Researcher: The target is a polymerase beta nucleotidyltransferase domain-containing protein from Halobacteroidaceae, possibly a single domain of it: MELKADKLITPDEISIVVNRLLTAYHPNTKSIYLFGSYAWGNPNEDSDLDIMVVLKEAQQNPHKRVVKGYKALRGIMTPTDLIVYTEEEYKKLLKDEFSLCNHIVKEGKKLYEC

The starting binder is an antibody Fv: VH: QVQLQESGPGLVKPSETLSLTCTVSGFSVSNANWHWVRQAPGKGLEWLGVILYDGATKYNTPFTSRLTISVDTSKNQFSLKLSSVTAADTAVYYCARADGSYFGHWGQGTLVTVSS VL: EIVLTQSPDFQSVTPKEKVTITCRASQSVISSLHWYQQKPDQSPKLLIKHASKLLSGIPSRFSGSGSGTDFTLTINSLEAEDAATYYCQQNLVTPWTFGQGTKLEIK

Numbering runs sequentially along each chain. Where does the antibody sit?

Modeller: All structures and outcomes here are computed predictions, and no binding has been measured. The heavy chain gathers around target F98, in a loop beside E97, and reaches target H103 and E107 on a helix. The light chain covers target P62, H63, I83, Y85, E89 and L93, and brings lysines to an acidic patch at target D48 and D81.

Researcher: What does light-chain S32T, in CDR-L1, do?

Modeller: Predicted affinity falls. The serine only grazes target Y85, and with threonine the antibody cannot be placed reliably. There may be little room for the added methyl group, but so faint a contact hardly explains the result.

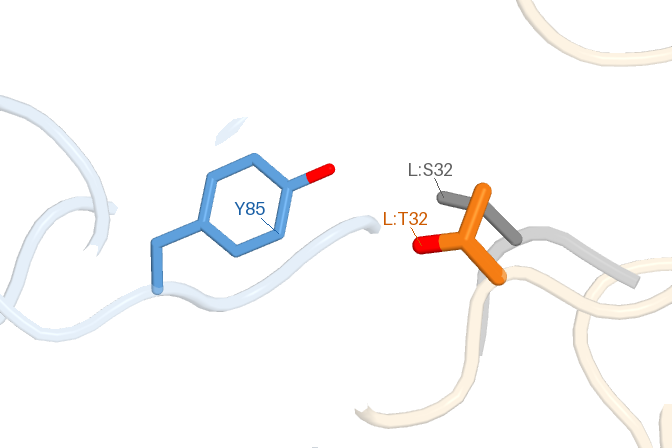
Light-chain S32T is shown with the old side chain in gray, the new one in orange and target Y85 in blue. Each close-up shows one of several predicted models, with close polar atoms joined by dashes; some don't hold up in repeat predictions, and the text doesn't count them.

Researcher: And heavy-chain F27N+K58I?

Modeller: That variant is expected to be a far weaker binder. In the incumbent, heavy-chain F27 in CDR-H1 rests on target N42, and heavy-chain K58 in CDR-H2 lies against target F98. With both replaced, the pose is uncertain, and either could be responsible.

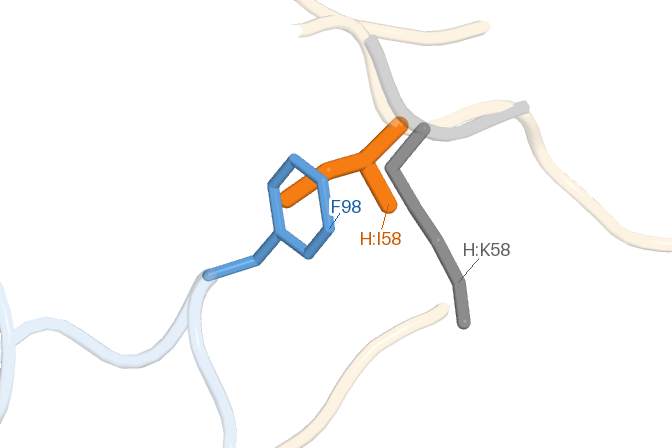
Heavy-chain K58I is laid onto the earlier pose beside target F98.

Researcher: How about heavy-chain K58F + light-chain K49Y?

Modeller: It is far inferior by the score, with no dependable pose. Besides changing the contact with target F98, it removes a light-chain framework lysine that forms salt bridges with target D48 and D81. Tyrosine cannot supply that charge, although its share of the loss is unknown.

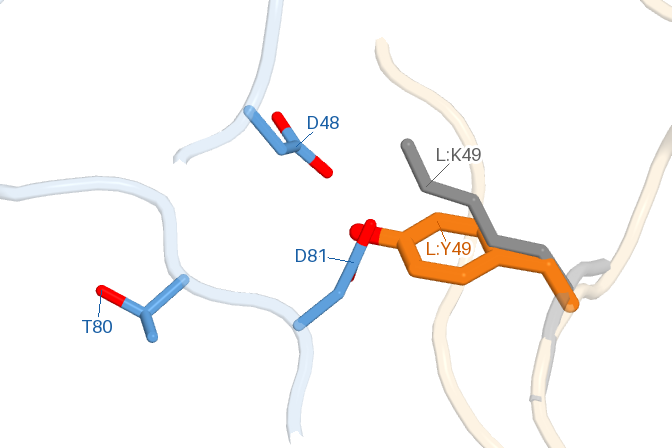
Light-chain K49Y is overlaid on the earlier pose near target D48, T80 and D81.

Researcher: What happens with heavy-chain D54N, in CDR-H2?

Modeller: Predicted affinity rises, and this variant becomes the incumbent. The aspartate puts a negative charge close to target E97. Asparagine is similar in size but neutral and just brushes that glutamate, so relief of repulsion is the likely explanation.

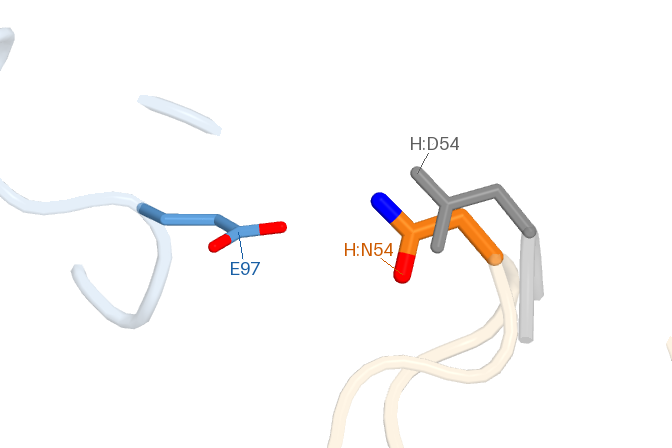
Heavy-chain D54N appears beside target E97.

Researcher: What about adding heavy-chain S101G + light-chain L55Q?

Modeller: The pair is computed to be highly favorable, and both replacements carry forward. Heavy-chain position 101, in CDR-H3, skims target L100 before and after, while light-chain position 55, in CDR-L2, has no lasting target contact either way. Elsewhere, heavy-chain V50 gains packing against target F98, light-chain K49 loses its packing against target D81, and light-chain S67 loses a hydrogen bond to the backbone of target H63. Glycine may let the loop settle differently, but these contacts neither explain so large a gain nor assign it to one replacement.

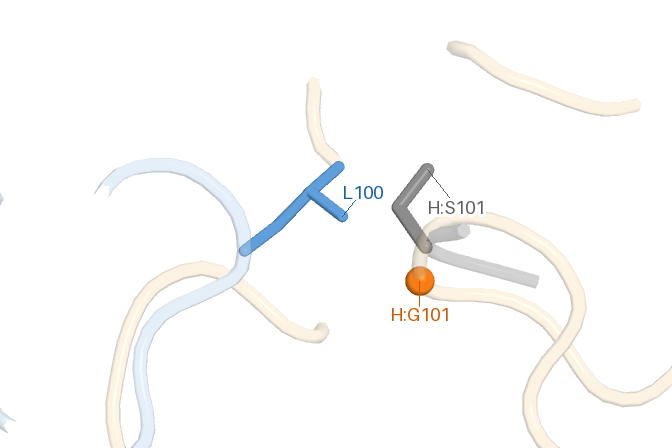
Heavy-chain S101G is shown with target L100.

Researcher: How does heavy-chain Y53L + light-chain K49Y compare?

Modeller: It is much less likely to bind, by the model. In the incumbent, heavy-chain Y53 in CDR-H2 lies across target H103 and E107, and light-chain K49 pairs with target D81. The variant has no trustworthy placement, plausibly because it gives up both a broad ring contact and a salt bridge.

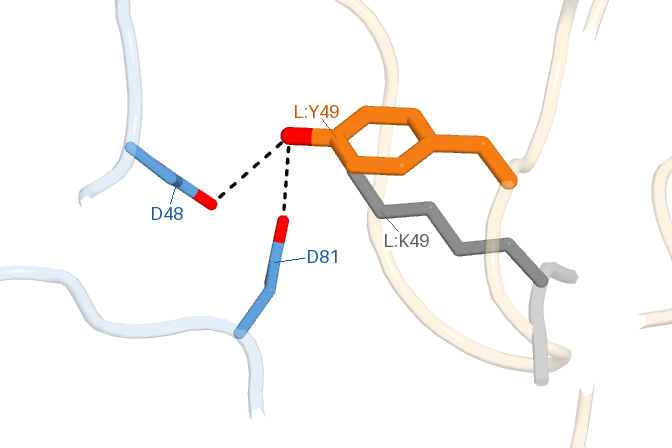
Light-chain K49Y is drawn with target D48 and D81.

Researcher: And light-chain K53T alone, in CDR-L2?

Modeller: Predicted affinity falls sharply. The lysine hydrogen-bonds to the backbone of target T80, and both packs against target D81 and forms a salt bridge with it. Threonine instead hydrogen-bonds to target Y70, while light-chain K49 regains packing against target D81. These gains apparently cannot substitute for a long, positive side chain at the acidic patch.

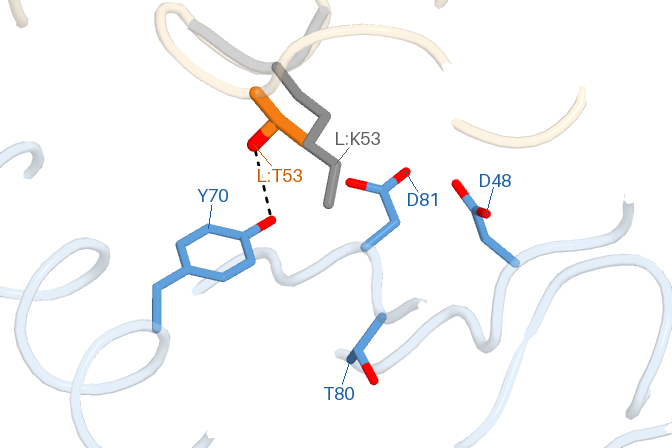
Light-chain K53T appears among target D48, Y70, T80 and D81.

Researcher: What comes of heavy-chain A98S + light-chain N91D?

Modeller: This variant is superior by the score and becomes the incumbent. Heavy-chain position 98, in CDR-H3, has no persistent target contact with either residue, and light-chain position 91, in CDR-L3, stays at the edge of target L100. Light-chain S67 recovers its hydrogen bond to the backbone of target H63. That suggests an indirect adjustment, which could come from either replacement.

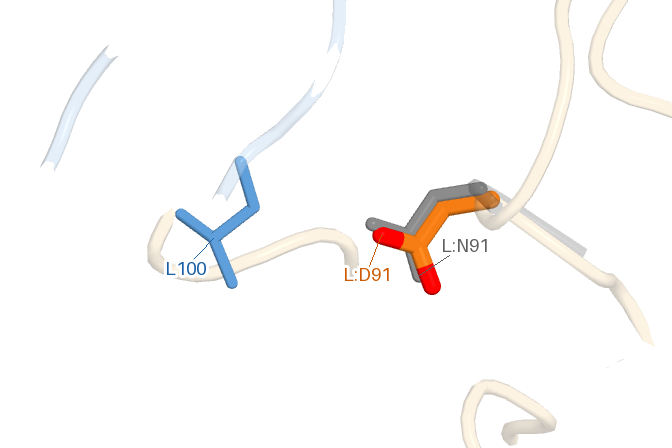
Light-chain N91D is shown near target L100.

Researcher: What does heavy-chain K58M + light-chain K49Y give?

Modeller: The combination is computed to be very unfavorable. Methionine resembles the lysine stem that lies against target F98, but lacks its charged tip, and tyrosine cannot maintain the salt bridges to target D48 and D81. No reliable pose emerges to show what either new residue does.

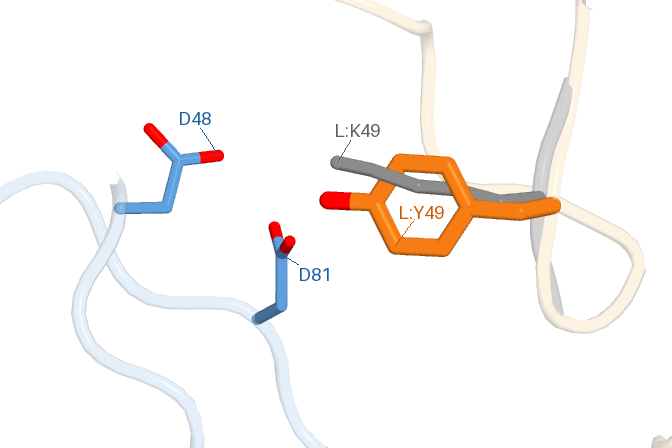
Light-chain K49Y is superimposed on the earlier pose with target D48 and D81.

Researcher: And heavy-chain K58V by itself?

Modeller: A much weaker binder is expected. Exchanging only the lysine against target F98 is enough to leave the pose unresolved. Its length, flexibility or charge may matter, since a short hydrophobic side chain does not serve, even next to an aromatic ring.

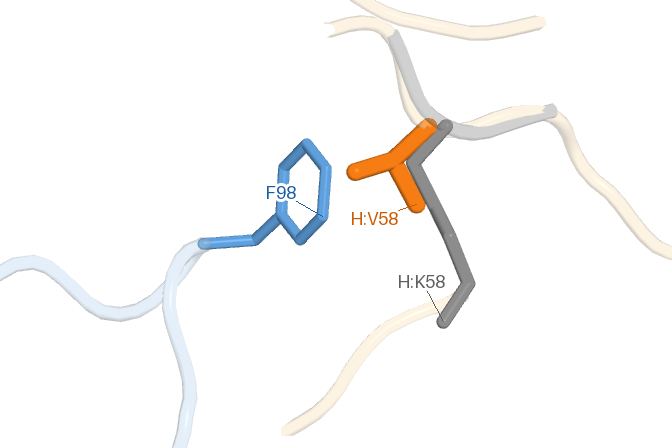
Heavy-chain K58V is laid onto the earlier pose next to target F98.

Researcher: How does light-chain I30R+S31P, in CDR-L1, fare?

Modeller: Predicted affinity drops steeply. The isoleucine nestles against target P62, Y85 and E89, while the serine lightly touches target P62 and H63. Arginine may fit that surface poorly, or proline may distort the loop, but the variant's placement is too uncertain to tell.

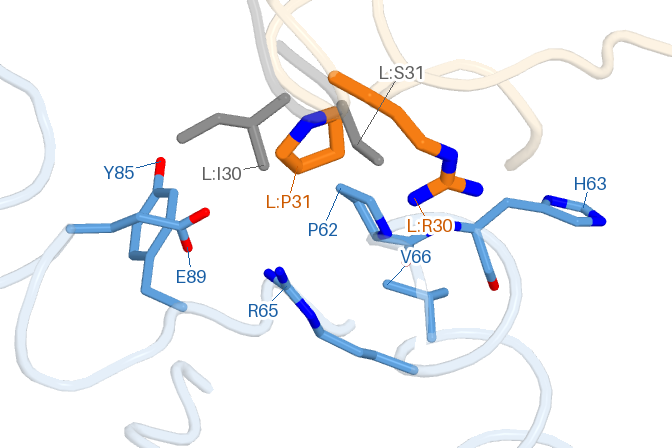
Light-chain I30R+S31P is overlaid on the earlier pose with target P62, H63, R65, V66, Y85 and E89.

Researcher: What about heavy-chain N54S?

Modeller: It is about level by the score, so the incumbent keeps asparagine. Serine also just brushes target E97, and heavy-chain N33 loses its hydrogen bond to target H103 without evident cost. This fits the idea that avoiding negative charge here matters more than having an amide.

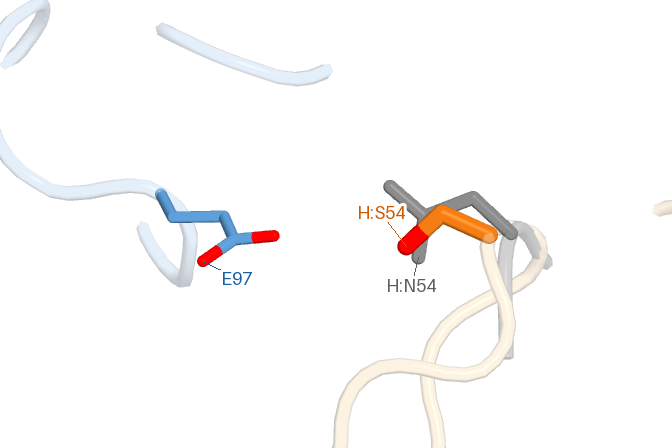
Heavy-chain N54S is drawn beside target E97.

Researcher: And light-chain I30Y+D91E?

Modeller: By the model, binding is far less likely. A bulky ring replaces the isoleucine against target P62, Y85 and E89, and a longer acid replaces the aspartate near target L100. Crowding at either position is possible, though there is no dependable pose to confirm it.

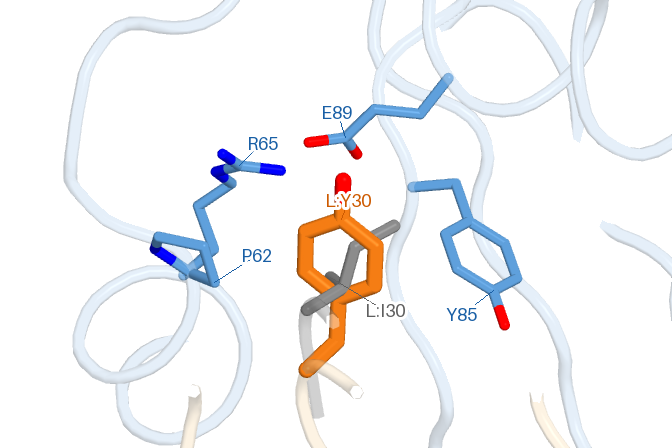
Light-chain I30Y appears with target P62, R65, Y85 and E89.

Researcher: What follows from heavy-chain L52I+K58E, both in CDR-H2?

Modeller: The variant is greatly inferior by the score. In the incumbent, the leucine presses against target E97 and F98, and the lysine against target F98. Now the pose shifts, neither new residue holds a target contact, and heavy-chain V50 also leaves target F98. Altered branching or reversed charge may disrupt the cluster around that ring.

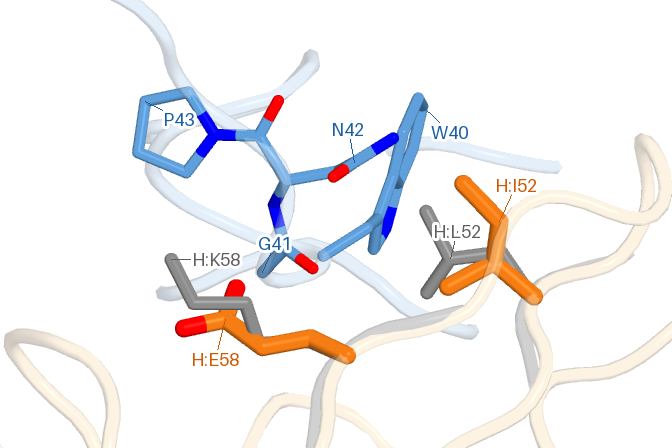
Heavy-chain L52I+K58E is shown with the old binder laid onto the new pose, near target W40, G41, N42 and P43.

Researcher: What does heavy-chain T57I do in the same loop?

Modeller: Predicted affinity is essentially unchanged, and the incumbent stays. Both residues only graze target F98, so the extra hydrophobic surface probably finds little to cover. Heavy-chain L52 loses its packing against target E97, with no clear penalty.

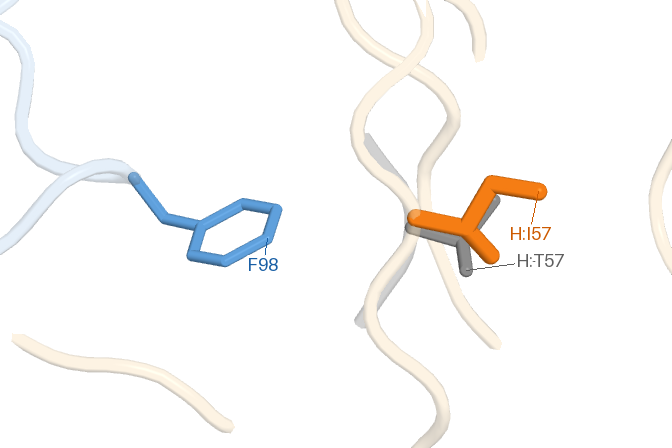
Heavy-chain T57I is shown beside target F98.

Researcher: And heavy-chain Y53G+G101N?

Modeller: That pair is computed to be strongly unfavorable. Glycine gives up the tyrosine's packing against target H103 and E107. Heavy-chain N33 also loses its hydrogen bond to target H103, and light-chain K53 its packing against target Y70. The new asparagine does rest on target L100, and light-chain S32 gains a hydrogen bond to target Y85. The missing ring is a plausible cause, but the asparagine may contribute.

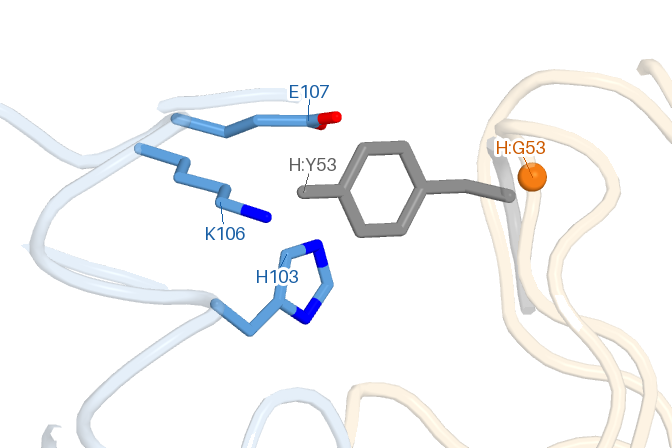
Heavy-chain Y53G is drawn with target H103, K106 and E107.

Researcher: Which design ranks highest overall?

Modeller: The one carrying heavy-chain D54N+A98S+S101G and light-chain L55Q+N91D. It has a confidently modelled interface and is expected to bind far more strongly than the start: VH: QVQLQESGPGLVKPSETLSLTCTVSGFSVSNANWHWVRQAPGKGLEWLGVILYNGATKYNTPFTSRLTISVDTSKNQFSLKLSSVTAADTAVYYCARSDGGYFGHWGQGTLVTVSS VL: EIVLTQSPDFQSVTPKEKVTITCRASQSVISSLHWYQQKPDQSPKLLIKHASKLQSGIPSRFSGSGSGTDFTLTINSLEAEDAATYYCQQDLVTPWTFGQGTKLEIK

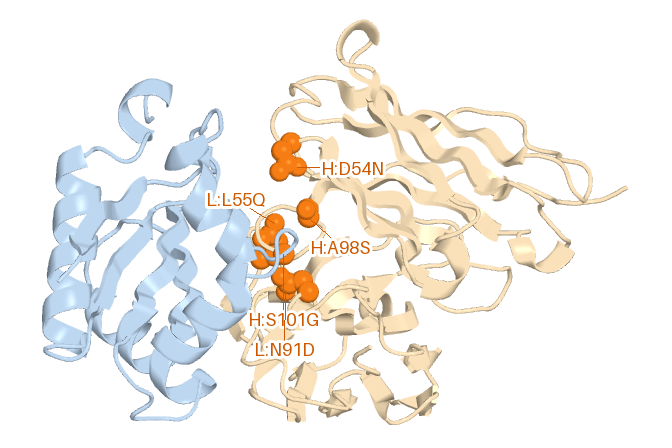
The whole final complex shows the target in pale blue, the binder in pale orange and side chains that differ from the start as orange spheres.

Researcher: What does this target want from a binder?

Modeller: The predictions favor positive charge from light-chain K49 and K53 at the target's D48 and D81 patch. They favor surrounding target F98 with aliphatic heavy-chain V50, L52 and A56 and the long side chain of heavy-chain K58. They also favor aromatic heavy-chain Y53 against target H103 and E107, and compact, hydrophobic light-chain I30 against target P62 and Y85. Among these, light-chain K53 and heavy-chain K58 have the clearest support, from single replacements.

Near target E97, the predictions prefer neutral asparagine or serine to aspartate at heavy-chain position 54. The other retained replacements are supported only as pairs and make little direct contact. The predictions argue against trading the interface lysines for short, uncharged residues, putting threonine at light-chain position 32, or assuming that a new hydrogen bond repays lost packing and charge pairing.